The target is urease accessory protein UreD.

Target sequence: MSASPAIELLLPALPGIHIAGIGLHSATRLHARIAIQPPMEAGDLITLFWGQRFVAAHTLQAAHADDYVELRIPAGMLHNGVQRLHYRVFKPGQRPLRSPERQVLVKLDCPGGNDAEQHLQPLQLDRRLRHEGLCLDTLSGDLQCSLAPYRNMAEGDQITVRWGDLRLDLAPLNRQQIGRTLQVEIPRALIEESGADPHLELSYCILDRVGNRSQWAPSTALRVFAG

Starting nanobody, numbered sequentially along the chain, as is the target: EVQLVESGGGVVQPGGSLRLSCAASGFILYVHAMAWYRQAAGIERELIASIFSDGYIQYVDSVKGRFTISRDNSENTMYLQMNSLRAEDTGLYYCARDFRLFDEGVYWGQGTLVTVSS

The predicted pose of the binder on its target:
């Protein structure tokens, strides 16, 4: 049997954000959604807090179209890092009721940079391969590439490498990899499936853990021939 | 053409085990981020396990310790070993090639049904 009248408030929701947090796109239209539930009553003041900062308020109406209240969170209040939000319900003559806190990651730094033109360095290949090309008949193993550290490189970044029309999905970056040149191995099987191509292009693209996306890096050209 | 074919679903009692298979054709499976998703009735598909090109594996909390993702690169096949099954594991299970960086969308199989009932 559970009866806990003072502690029944639901967590505030953040509809439309990436499951892992708030990225640049979500930040432009961020709303908190607060369920209308007992013990809330018409005339109560619902107030939203971002950390300790007051954000917005709504006086609950007697008639409402939805079973929730949405409150806009201005983009200017958002800062990178793990943030907390809650709401309070103010009733005349009573101490305010306080909701549980929702924890959310905010990441406004896009991989490669936030400018209109991101700056990513091309994948680096051995100079001999770039000059002489890659002969499929003498290919003995996986091909080694280097990926330079990039602006806003972060834990959880997911890198997809493009080998012509084929793709290689790398594991999410761990903390120890940040700021370091990454070693990327292109599997022999992928190279063989792609086959000969006098104008093969290699590139990569990055998706961070909250859905911010880089542009494709400038292509690295490679001549791939059969014999 | 890209094809993913799931198999191995069935009816099992709580606490039982099943092994799902995902046979891939038209592409090299192990160079991609591959995943298992499940869909219970009335709920959106949810990611449950992923395996990446270098063999790195992630699970959602609800299946950690009970499910194991693996692959056989020579057979171009991915597996999901499901142990200690519970009623809430009931649903359609899909293997997927996940292209989160591109507008190409996720390549899905047809799904294989897992029913956990006493």
């Amino acid at each position: 049997m559970s009866a806990s009248p003072a502690i029944e408030l639901l967590l505030p929701a953040l509809p439309g954000i990436h499951i892992a947090g708030i990225g640049l796109h979500s930040a432009t239209r961020l709303h908190a959604r607060i369920a209308i539930q007992p013990p809330m009553e018409a005339g109560d003041l619902i107030t939203l807090f971002w950390g300790q900062r007051f954000v917005a308020a709504h006086t609950l109406q007697a008639a409402h179209a939805d079973d929730y209240v949405e409150l806009r969170i201005p983009a200017g209040m958002l800062h990178n890092g793990v943030q907390r939000l809650h709401y309070r319900v103010f009733k005349p003559g009573q101490r305010p009721l306080r909701s549980p806190e929702r924890q959310v990651l905010v990441k406004l730094d896009c991989p490669g940079g936030n400018d209109a033109e991101q700056h990513l360095q091309p994948l680096q290949l051995d100079r001999r391969l770039r000059h002489e090309g890659l002969c499929l008949d003498t290919l003995s193993g996986d091909l080694q590439c280097s990926l330079a550290p990039y602006r806003n490189m972060a834990e959880g970044d997911q890198i997809t490498v493009r080998w012509g029309d084929l793709r290689l999905d790398l594991a999410p970056l761990n903390r120890q990899q940040i700021g370091r040149t990454l070693q990327v191995e292109i599997p022999r099987a992928l190279i063989e499936e792609s086959g000969a191509d006098p104008h093969l292009e290699l590139s990569y693209c990055i998706l961070d853990r909250v859905g911010n996306r880089s542009q494709w890096a400038p292509s690295t050209a490679l001549r791939v021939f059969a014999g | 053409e890209v094809q993913l074919v799931e198999s191995g679903g069935g009816v099992v009692q709580p606490g039982g085990s099943l092994r799902l298979s995902c046979a891939a054709s038209g592409f090299i499976l192990y160079v991609h981020a591959m995943a298992w998703y499940r869909q219970a009735a009335g709920i959106e598909r949810e990611l449950i396990a992923s395996i990446f090109s270098d063999g790195y594996i992630q699970y959602v909390d609800s299946v950690k310790g009970r499910f194991t993702i693996s692959r056989d690169n020579s057979e171009n096949t991915m597996y999901l070993q499901m142990n200690s099954l519970r009623a809430e594991d009931t649903g359609l299970y899909y293997c997927a090639r996940d292209f989160r960086l591109f507008d190409e969308g996720v390549y899905w199989g047809q799904g294989t049904l897992v029913t956990v009932s006493s």

All structures and binding outcomes here are computed predictions, not measurements.

## Variant 1: Phe52His/Asp54Trp

Phe52His/Asp54Trp, in the binder's CDR2 loop, is predicted to disfavor binding relative to the starting design, our first baseline. One ring becomes more polar, and a small acid becomes a bulky aromatic. Neither design can be placed reliably on UreD, so contacts cannot explain the drop. Both mutations are discarded.

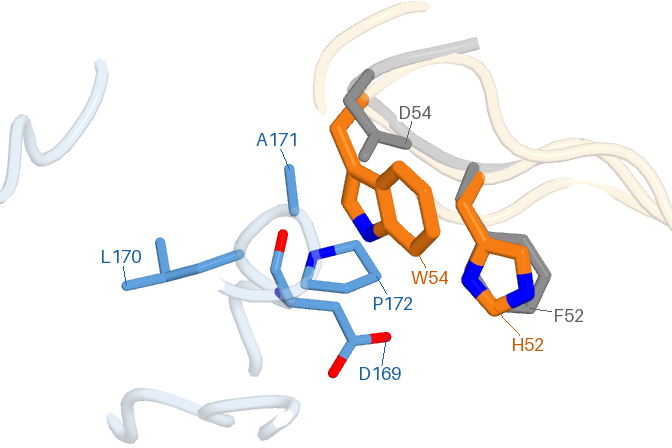
Phe52His/Asp54Trp near target Asp169 to Pro172, with the old binder overlaid on the new pose, old side chains in gray, new ones in orange and target residues in blue. Only one of the repeated predictions is pictured each time, with dashes for its possible hydrogen bonds; only those that persist from model to model count as bonds in the text.

## Variant 2: Tyr56Met

Modeling Tyr56Met in CDR2 suggests essentially unchanged binding. The flexible methionine rests against target Ala171 and Pro172, a reasonable nonpolar match. The tyrosine's position is too uncertain for comparison, and the baseline stays.

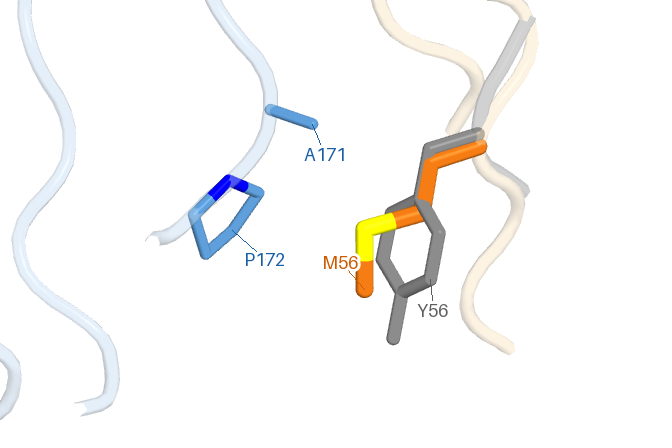
Tyr56Met beside target Ala171 and Pro172.

## Variant 3: His32Pro

With His32Pro in CDR1, the predicted interaction is undermined. Proline restricts the backbone and gives up histidine's hydrogen-bonding groups, but with no dependable pose for either design, the cause remains open. The binder keeps His32.

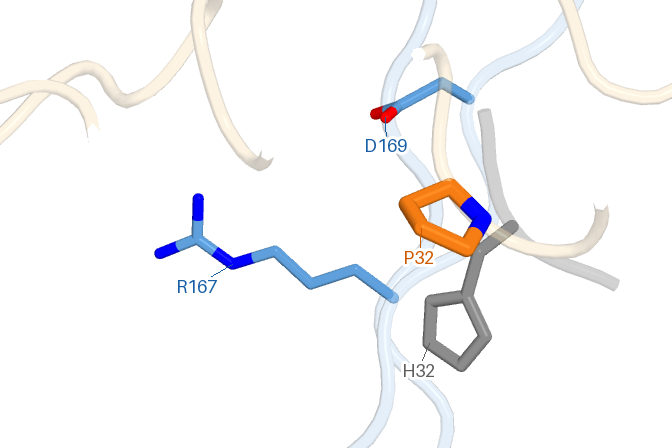
His32Pro with target Arg167 and Asp169.

## Variant 4: Tyr56Lys/Asp103Lys

If we introduce Tyr56Lys/Asp103Lys, we can expect looser binding. The pair makes CDR2 and CDR3 more positive while removing an aromatic ring and an acid. There are no trustworthy contacts to single out either mutation, and neither is kept.

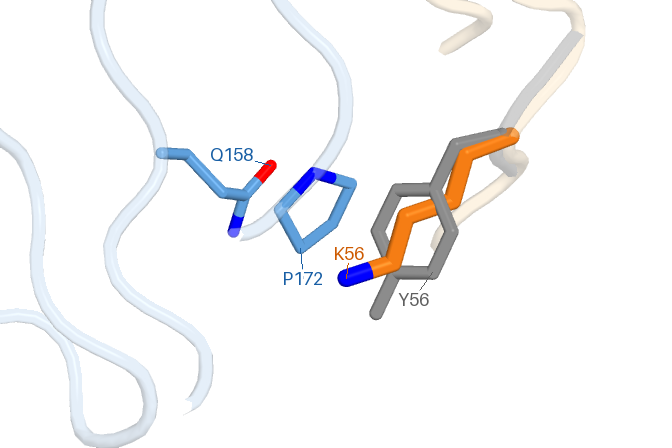
Tyr56Lys near target Gln158 and Pro172, with the old binder overlaid on the new pose.

## Variant 5: Tyr56Arg/Phe102Ile

For Tyr56Arg/Phe102Ile, the computed call is neutral. A long cation in CDR2 and a branched hydrophobe in CDR3 replace two aromatic rings. The binding geometry is still unresolved, and the starting design remains the baseline.

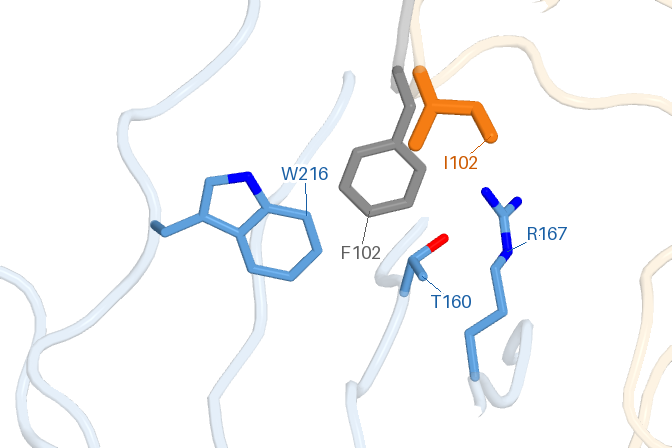
Phe102Ile with target Thr160, Arg167 and Trp216.

## Variant 6: Val31Leu

Val31Leu in CDR1 has little influence on predicted binding. The side chain grows by one carbon and stays nonpolar, with no reliable contacts before or after. Valine stays.

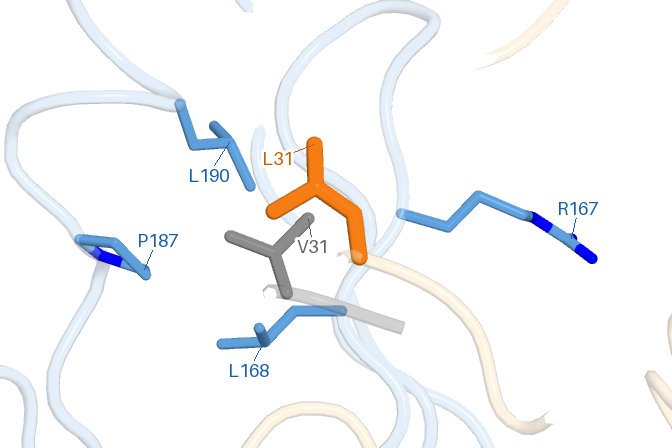
Val31Leu among target Arg167, Leu168, Pro187 and Leu190.

## Variant 7: Gln58Glu/Leu101Asp

Modeling Gln58Glu/Leu101Asp suggests better binding. Where the baseline's placement was uncertain, this binder has a credible pose. Its Asp101, in CDR3, forms a salt bridge with Arg167 on a target strand, while its Glu58, in CDR2, only grazes target Pro172.

The charge pairing is a tempting explanation, but the mutations arrive together, so neither can take the credit alone. Both enter the new baseline.

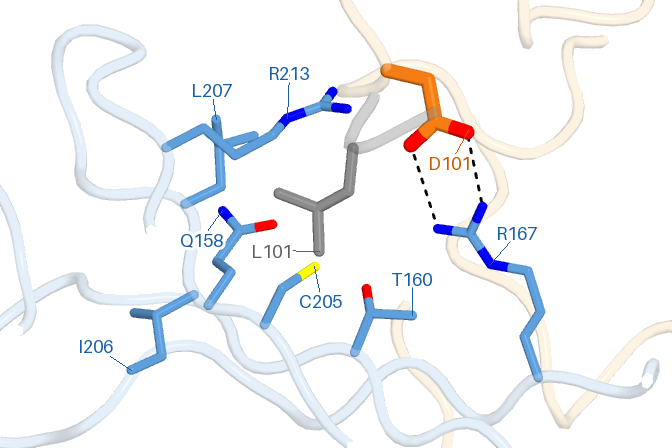
Leu101Asp with target residues including Thr160, Arg167, Cys205 and Arg213.

## Variant 8: Arg100Ile

Arg100Ile in CDR3 severely undermines the modeled interaction. In the baseline, the arginine lies against target Gln158 and Leu207 and hydrogen-bonds to the backbone of target Asp208. Isoleucine is shorter and has no side-chain hydrogen-bond donor, which may be why the variant loses its defined pose. Arginine is retained.

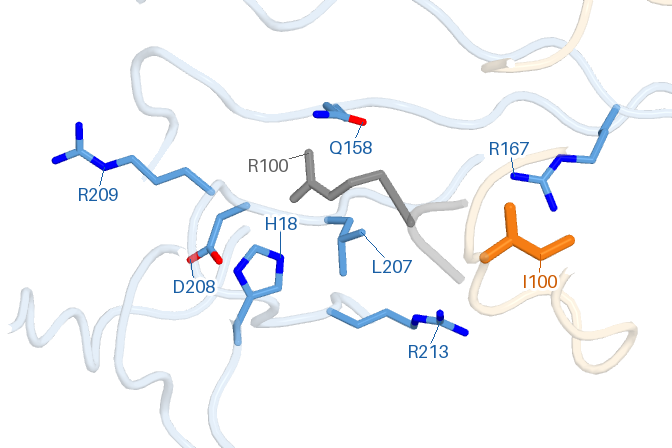
Arg100Ile overlaid on the earlier design's pose, near target Gln158, Leu207 and Asp208.

## Variant 9: Glu58Phe/Arg100Glu

With Glu58Phe/Arg100Glu introduced, we can expect much looser binding. A large ring replaces the glutamate that brushes target Pro172, and an acid replaces the arginine that donates a hydrogen bond to the target backbone. No reliable pose remains. Given the previous variant, losing the arginine is a likely cause, though the phenylalanine may contribute. The baseline holds.

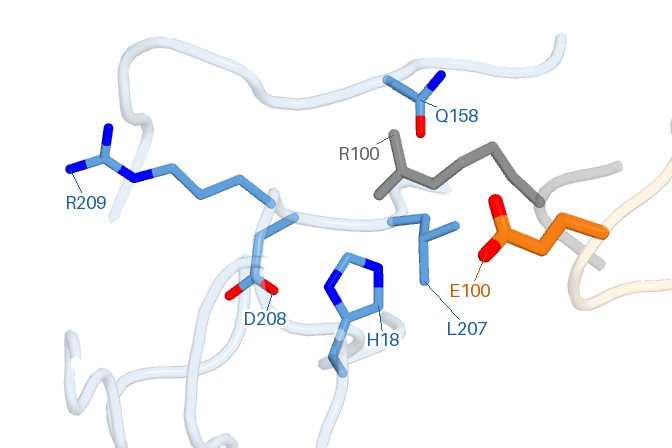
Arg100Glu with target His18, Gln158, Leu207, Asp208 and Arg209.

## Variant 10: Phe52Ser

The prediction for Phe52Ser in CDR2 is strongly favorable. Phenylalanine packs against target Gln158, Leu170, Ala171 and Pro172, whereas serine only skims target Asp169, Leu170 and Ala171.

The binder also shifts, rearranging its CDR1 contacts. Binder Ile28 trades packing against target Glu193 for a backbone hydrogen bond to it, and settles against target Ala189, also in a helix. Binder Val31 moves from target Leu168 to target Pro187, which binder Tyr30 leaves.

A plausible reading is that the bulky ring, for all its contacts, holds the binder away from a better overall fit. Ser52 joins the baseline.

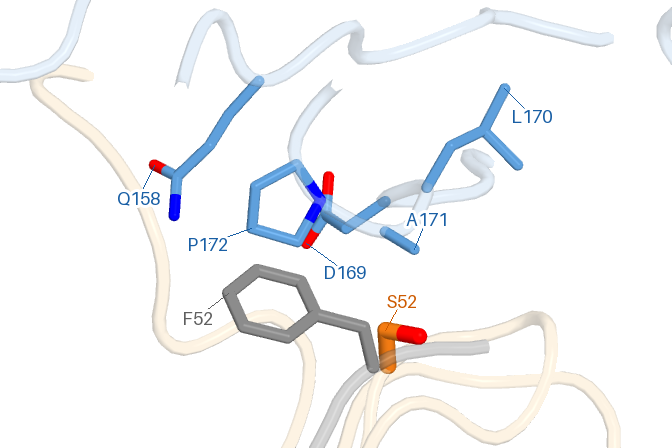
Phe52Ser with target Gln158 and Asp169 to Pro172.

## Variant 11: Asp101Leu

Once Asp101Leu restores the original CDR3 residue, predicted affinity is higher. In the shifted pose, the aspartate no longer pairs with target Arg167 and scarcely reaches target Arg213. Leucine nestles against target Thr160, Cys205, Arg213 and Trp216, and its backbone hydrogen-bonds to target Arg167.

Elsewhere, binder Asp98 gains a salt bridge with target Arg167, and binder His32 and Glu104 pack against target Glu193 and Arg213, respectively. In exchange, binder Phe102 leaves target Cys205, and binder Asp103 loses its salt bridge with target Arg213.

This position now seems to suit nonpolar bulk better than charge, a good reason to revisit earlier mutations after a pose changes. Leu101 is carried forward.

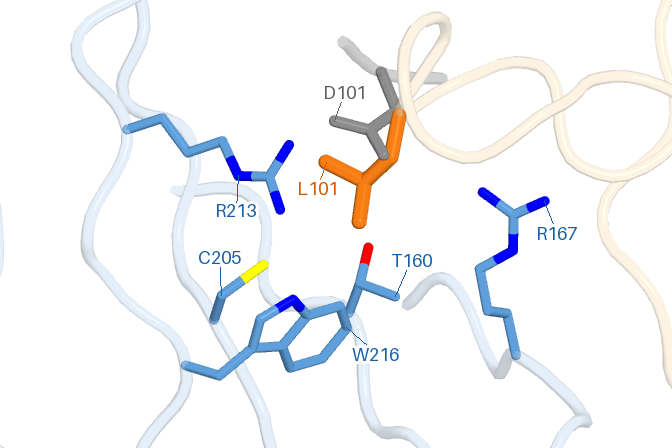
Asp101Leu among target Thr160, Arg167, Cys205, Arg213 and Trp216.

## Variant 12: Asp54Asn/Arg100Ile

Asp54Asn/Arg100Ile, spanning CDR2 and CDR3, is predicted to disfavor binding heavily. Binder Asp54 lies against target Leu170 and Ala171 and hydrogen-bonds to the latter's backbone. Binder Arg100 now rests on target Gln158 and Asp169 while bonding to the backbones of target Ile159 and Leu170.

The variant cannot be placed with confidence. Losing the arginine probably matters again, but the effect of the asparagine is not isolated. Neither mutation is adopted.

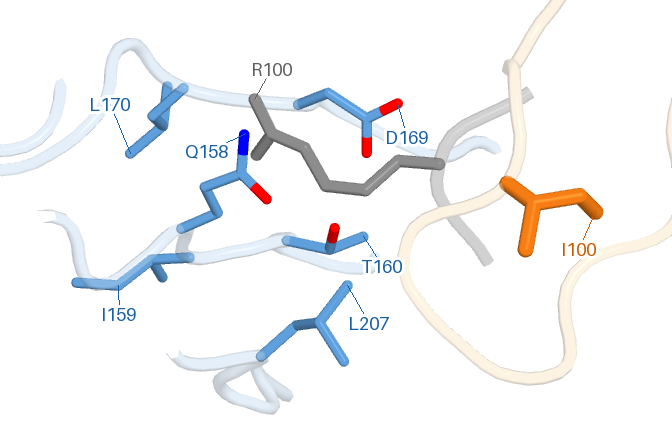
Arg100Ile overlaid on the earlier design's pose, near target Gln158, Ile159, Asp169 and Leu170.

## Variant 13: Ser52Val

Modeling Ser52Val in CDR2 suggests about the same binding. Valine packs against target Asp169, which serine only brushes. Next door, however, binder Ser53 loses its contact with target Leu168 and its hydrogen bonds to the backbone of target Asp169. The gain and losses may cancel, and the baseline keeps serine.

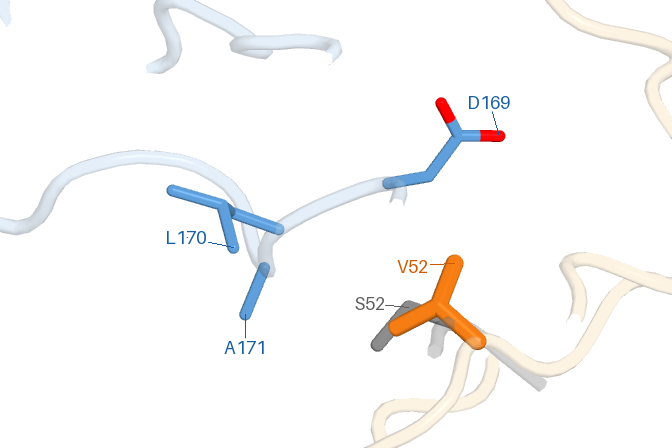
Ser52Val beside target Asp169, Leu170 and Ala171.

## Variant 14: Arg100Ser

Due to Arg100Ser in CDR3, the predicted interaction is greatly weakened. Serine makes only glancing contact with target Arg167 and Leu207, in place of arginine's packing and its bonds to the backbones of target Ile159 and Leu170.

The losses spread: target Arg167 gives up its salt bridge with binder Asp98 and its hydrogen bond to the backbone of binder Leu101, and binder His32 stops packing against target Glu193. This suggests that the binder's arginine helps hold the wider interface in place. The mutation is dropped.

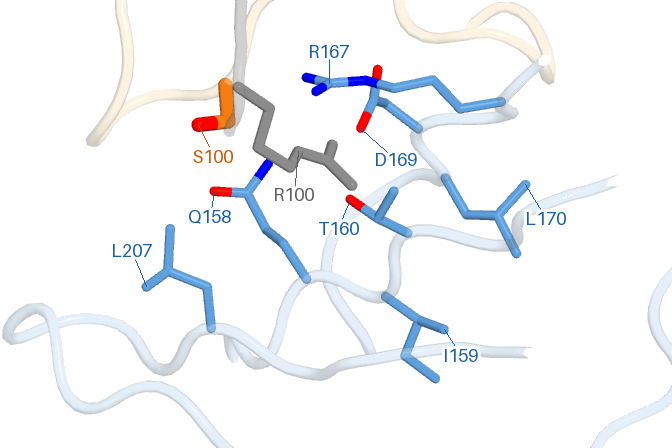
Arg100Ser with target residues including Ile159, Arg167, Leu170 and Leu207.

## The final design

The best design comes from variant 11 and is predicted to bind far better than the start, with a confidently modeled interface. Because position 101 returns to leucine, its only net mutations are Phe52Ser/Gln58Glu.

Final sequence: EVQLVESGGGVVQPGGSLRLSCAASGFILYVHAMAWYRQAAGIERELIASISSDGYIEYVDSVKGRFTISRDNSENTMYLQMNSLRAEDTGLYYCARDFRLFDEGVYWGQGTLVTVSS

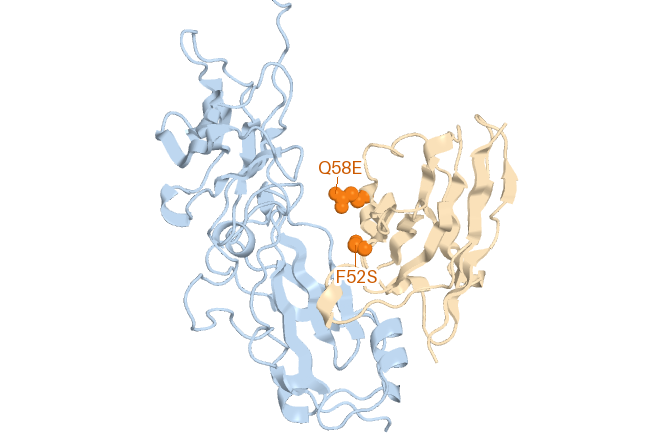
The whole final complex, with the target in pale blue, the binder in pale orange and the side chains changed by Phe52Ser/Gln58Glu as orange spheres.

## What UreD wants from a binder

In CDR3, the predictions favor arginine at position 100, whose length and hydrogen-bond donors suit the backbone of the target's strands. In the final pose, they prefer leucine to aspartate at 101, against the patch around target Cys205 and Trp216. Binder Asp98 and Glu104 pair with target Arg167 and Arg213, though neither acid is tested by mutation.

In CDR2, they favor a small residue at 52, with serine and valine faring alike. With serine there, binder Ser53 and Asp54 hydrogen-bond to the target backbone at Asp169 and Ala171, and binder Tyr56 covers target Ala171 and Pro172. Binder Glu58 has no established benefit of its own. In CDR1, nonpolar Ile28 and Val31 meet the surface formed by target Pro187, Ala189 and Leu190, while binder His32 hydrogen-bonds to target Glu193.

The predictions argue against the bulk of phenylalanine at binder position 52 and, most consistently, against replacing binder Arg100: every variant with isoleucine, glutamate or serine there is predicted to bind far worse.